Scientist: The target is a winged helix-turn-helix domain-containing protein from Hyphomicrobiales, possibly just one domain of it: MSNPRVAVDLPTNTVRIGEMSVQTTPTVAELIHCLAADAPQPVALDLLIARLAGWRKPMEAVTLRSHITAARKTIGPLGAEIVNIRAKGWYLKVPA

The starting binder is a nanobody, numbered sequentially along its chain: QVQLVESGGGLVQAGGSLRLSCAASGAFSSLEAMTWFRQAPGKEREFVAAVNRSGAYTTYLPSVKGRFTISRDNAKNTVYLQMSSLKPEDTAVYYCGGLRRSPYDGSTYYFYWGQGTQVTVSS

Folding the sequences together gives this model.
Amino acid sequence: MSNPRVAVDLPTNTVRIGEMSVQTTPTVAELIHCLAADAPQPVALDLLIARLAGWRKPMEAVTLRSHITAARKTIGPLGAEIVNIRAKGWYLKVPA
Amino acid sequence: QVQLVESGGGLVQAGGSLRLSCAASGAFSSLEAMTWFRQAPGKEREFVAAVNRSGAYTTYLPSVKGRFTISRDNAKNTVYLQMSSLKPEDTAVYYCGGLRRSPYDGSTYYFYWGQGTQVTVSS
């Protein structure tokens, strides 16, 4: 079940958490959308890459980690976290 | 090199079901993840589902969660998308994808596509 405090509008690349929102890049918005959909279940590296890489260019693991860093900066001011579970992946944690 | 060929598309009434198949040739065992994407006329591509190498972990587009199931049969080198409770907005070309990790550096990922199969859902 999705968390009602989280909404991602992919056409506008807008992430809302509670009453606050922020516009971001398409890749960061897609990343947050993926994590929100599966939260609190972690999404593994390979599956995040598969979703974000789409059908185009090779993606390096360091590039994915750069997108995770950008996502943390984007949603941190809104009170949310992206938590890493070793060997399982990342999940989105939002304040109650 | 990996080649992916989709099948199972067609015309179906709303509320109906279809099963898509994606047969892989070549280095199927080298694929870390298998995916389905879709593209409706005039729209951007959209992620639908992914499954990891073992088949144990899946993730879905929220709008299809509970209606679509991705599965992977490594013995048959095939990935499936079982679609149920189909809606007209599911009408699209469905593409099978495969993610391969570079055997040389372990950090670079390559993505392979099939040619697509049409799914049309009528009301």

Colleague: All the structures and binding effects here come from computation rather than measurement.

Scientist: What does S107D do in the binder's CDR3?

Colleague: It ranks about level with the parent sequence, so Ser107 stays. Both residues hydrogen-bond to the target's Ala61 backbone to backbone, which needs no particular side chain.

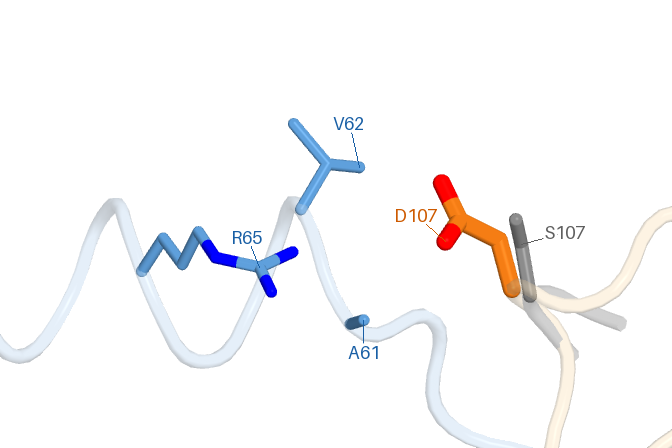
S107D near the target's Ala61, Val62 and Arg65, with the old side chain gray, the new one orange and target residues blue. Dashes in these pictures mark polar contacts in a single prediction; a bond that most other predictions lack is treated as absent in the text.

Scientist: And N52F, in CDR2?

Colleague: That mutant ranks lower. Asn52 only grazes the target's Leu47, and with phenylalanine there is no reliable predicted pose. The ring may be too bulky, but there are no contacts to confirm that.

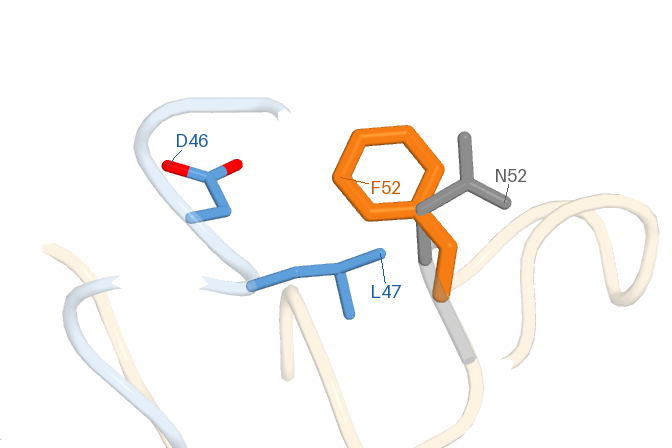
N52F beside the target's Asp46 and Leu47.

Scientist: How about T59I, also in CDR2?

Colleague: It scores above the parent sequence and takes its place. Thr59 hydrogen-bonds to the target's Asp38 and rests against Leu47. Isoleucine gives up that bond but packs against both Val43 and Leu47, and the binder's Asn52 now settles onto Leu47 too. Covering this hydrophobic patch seems worth more than the polar contact.

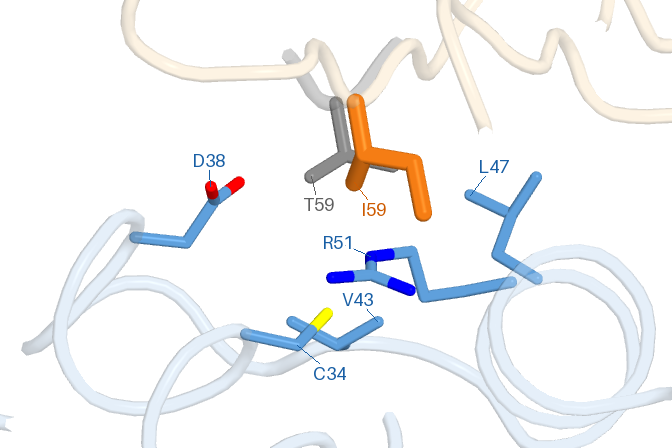
T59I among the target's Asp38, Val43 and Leu47.

Scientist: What if E32V in CDR1 is combined with S107D?

Colleague: The pair ranks higher, and both mutations carry forward. Glu32 puts a negative charge beside the target's Asp46, whereas valine keeps the packing without the repulsion. Asp107 retains its backbone bond to the target's Ala61 and also leans against it. Since S107D alone made little difference earlier, charge relief is the likelier explanation, though E32V is never tested by itself.

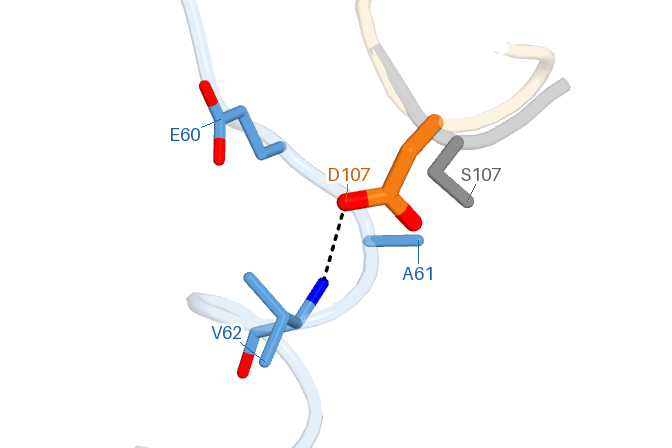
S107D, one mutation of the pair, near the target's Glu60, Ala61 and Val62.

Scientist: What happens with L99I in CDR3?

Colleague: The ranking hardly moves, and Leu99 stays. Leucine lies against the target's Ile49 and Ala50, while isoleucine keeps only Ala50. Another hydrophobic shape is apparently tolerated.

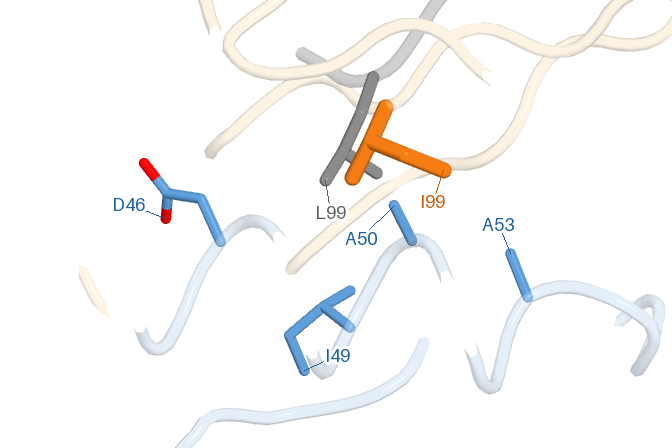
L99I by the target's Ile49 and Ala50.

Scientist: And A50F in the binder's CDR2?

Colleague: It scores far below the parent sequence. The binder's Ala50 just brushes Leu47 and Ala50 on the target's helix, and the mutant has no dependable modelled pose. Probably that light contact marks a tight space that cannot take a ring.

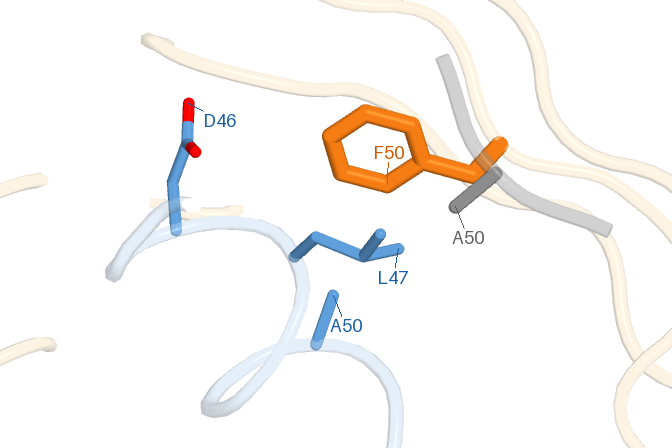
The binder's A50F facing the target's Asp46, Leu47 and Ala50.

Scientist: What about I59R?

Colleague: This one ranks far lower. Ile59 sits on the target's Val43 and Leu47, but with arginine the complex cannot be placed with confidence. Although the target's Asp38 is nearby, a long, charged side chain presumably suits this patch less than compact threonine or isoleucine does.

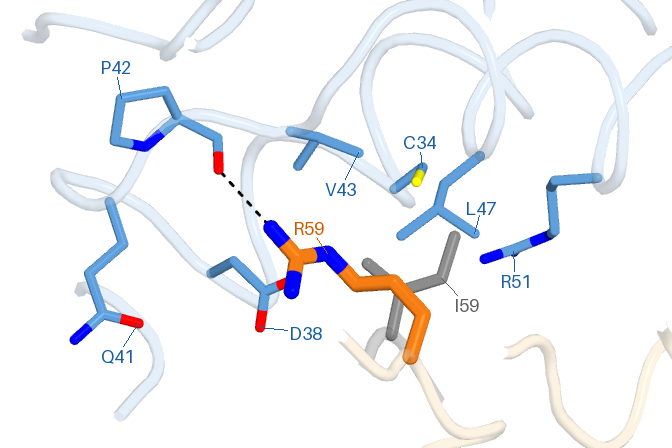
I59R amid the target's Asp38, Val43, Leu47 and Arg51.

Scientist: How does L99E fare?

Colleague: It scores below the parent sequence. Glutamate reaches the target's Ile49 and Ala50 as leucine does, but brings a negative charge close to Asp46. The binder's Arg101 also loses its salt bridge to that aspartate. Given that isoleucine is tolerated here, charge is the probable cause.

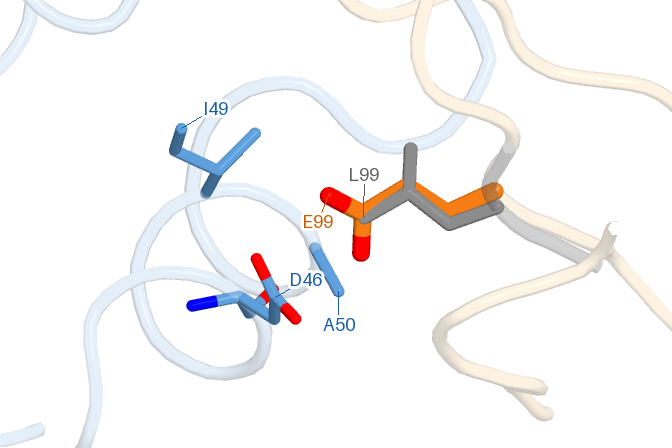
L99E near the target's Asp46, Ile49 and Ala50.

Scientist: And T35F in CDR1?

Colleague: There is no real change in rank, so Thr35 remains. Threonine packs against the target's Ala50, which the larger ring scarcely touches. New contacts elsewhere, with the target's Arg51 and Pro58, may offset that loss.

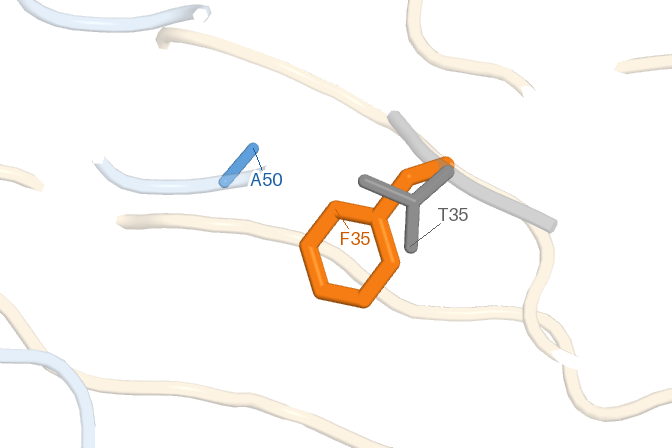
T35F beside the target's Ala50.

Scientist: What does F111M do in CDR3?

Colleague: It ranks higher and becomes the parent sequence. Phe111 lies on the target's Ala50 and Ala53, whereas methionine meets Pro58 in the adjoining loop. The binder's Leu99 also gains Pro58, and its Ile59 adds the target's Asp38 and Arg51. A flexible hydrophobic side chain may let the surfaces fit more closely.

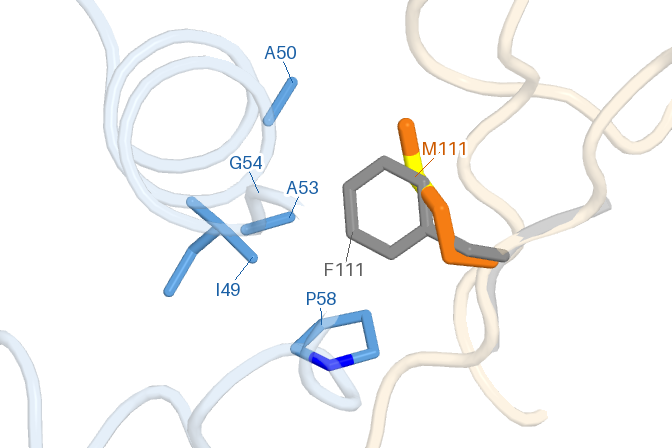
F111M among the target's Ala50, Ala53 and Pro58.

Scientist: How about Y109K, in the same loop?

Colleague: The mutant ranks lower. Tyr109 hydrogen-bonds to the target's Asp46 and packs against Ile49 and Pro58. Lysine keeps only Ile49 and forms no salt bridge with Asp46. Tyrosine's combination of a broad ring and a hydroxyl appears to matter more than a complementary charge.

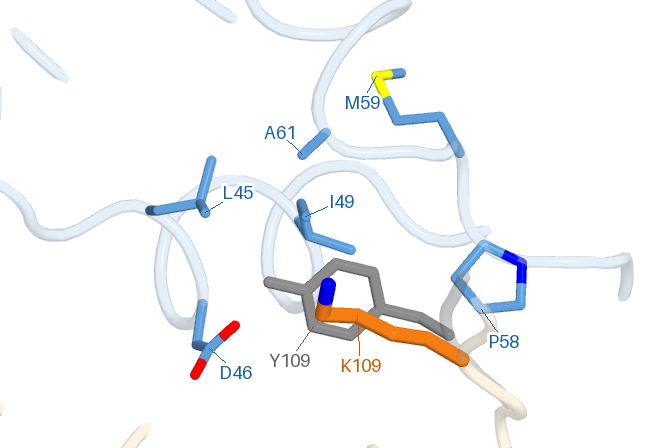
Y109K near the target's Asp46, Ile49 and Pro58.

Scientist: And A33V in CDR1?

Colleague: It scores about even with the parent sequence and is not adopted. Valine turns alanine's glancing contacts with the target's Asp46, Leu47 and Ala50 into proper packing. However, the binder's Thr35 and Asn52 lose their contacts with that helix, so the changes may cancel.

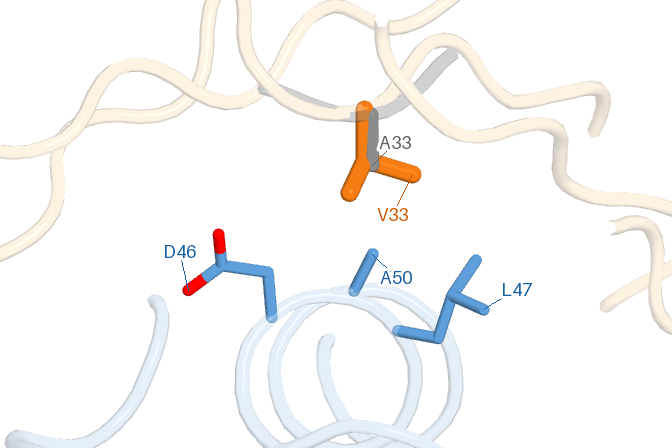
A33V facing the target's Asp46, Leu47 and Ala50.

Scientist: What comes of Y110T in CDR3?

Colleague: The rank is essentially unchanged, and Tyr110 stays. Either side chain only skims the target's Pro58, suggesting that this ring contributes little.

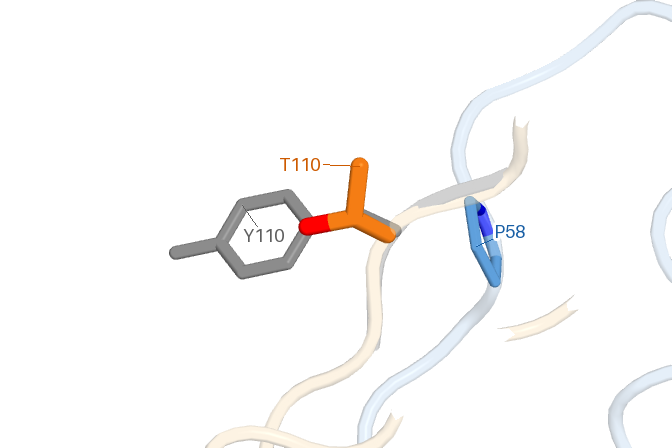
Y110T beside the target's Pro58.

Scientist: And Y57F in CDR2?

Colleague: It ranks alongside the parent sequence, which is retained. Both rings make only faint contact with the target's Gln41 and Leu47, so the hydroxyl looks dispensable.

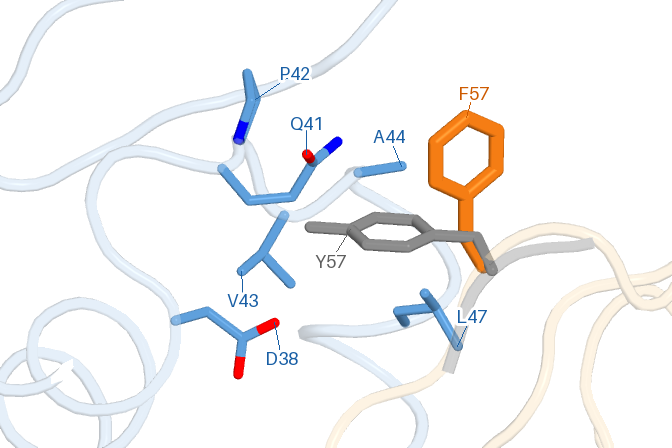
Y57F near the target's Gln41 and Leu47.

Scientist: What about its neighbor, with A56R?

Colleague: That scores much the same, so Ala56 remains. Neither alanine nor arginine has a lasting contact with the target, which probably explains the indifference.

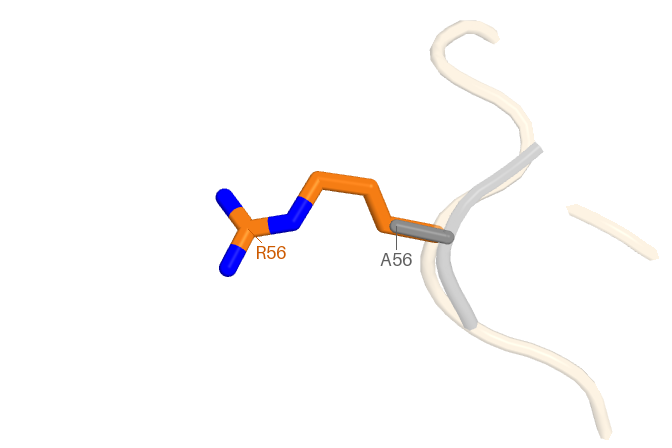
A56R, with no target residue close enough to draw.

Scientist: How does Y110D do?

Colleague: It ties, roughly, with the parent sequence and is not kept. Aspartate, like tyrosine, hardly reaches the target's Pro58. An acid seems acceptable at this edge of the interface.

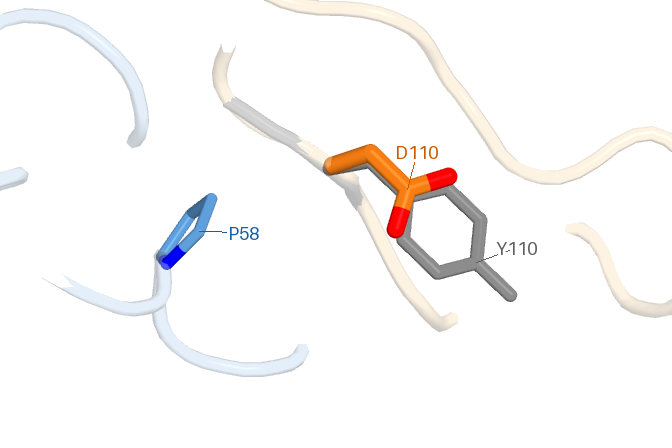
Y110D next to the target's Pro58.

Scientist: And D107G?

Colleague: The ranking holds about steady, and Asp107 stays. Glycine loses the packing against the target's Ala61 but preserves the backbone hydrogen bond. Serine, aspartate and glycine all make that bond, so the side chain seems secondary.

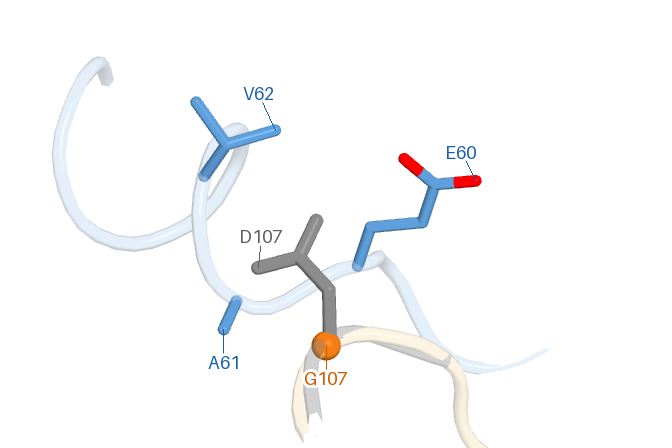
D107G near the target's Glu60, Ala61 and Val62.

Scientist: Which design comes out best overall?

Colleague: The one carrying E32V, T59I, S107D and F111M. It ranks far higher than the starting nanobody and has a confidently predicted interface, though whether it really binds is unknown. Its sequence is: QVQLVESGGGLVQAGGSLRLSCAASGAFSSLVAMTWFRQAPGKEREFVAAVNRSGAYTIYLPSVKGRFTISRDNAKNTVYLQMSSLKPEDTAVYYCGGLRRSPYDGDTYYMYWGQGTQVTVSS

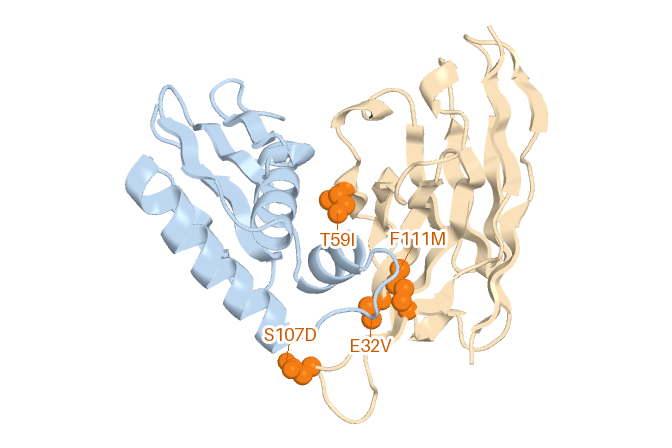
The final complex, with the target pale blue, the binder pale orange and the side chains that differ from the start as orange spheres.

Scientist: So what does this target want from a binder?

Colleague: The predictions favor hydrophobic cover for the helix running from the target's Asp46 through Ala53, and for the loops beside it. That means a compact, branched side chain at binder position 59 against the target's Val43 and Leu47, an aliphatic one at 99 against Ile49 and Ala50, and flexible methionine at 111 against Pro58.

Around the target's Asp46, they favor a neutral residue at binder position 32, a salt bridge from Arg101 and a hydrogen bond from Tyr109. The binder's framework contributes too: Lys65 pairs with the target's Asp38, Phe47 rests on Arg51, and Arg45, Tyr95 and Trp113 pack against the target's Trp55. Those framework contacts are not tested by mutation. Binder position 107 mainly supplies its backbone, while 56, 57 and 110 tolerate the changes tried.

The predictions argue against acids near the target's Asp46 and, on the binder, against bulky rings at 50 and 52, arginine at 59 and lysine in place of Tyr109.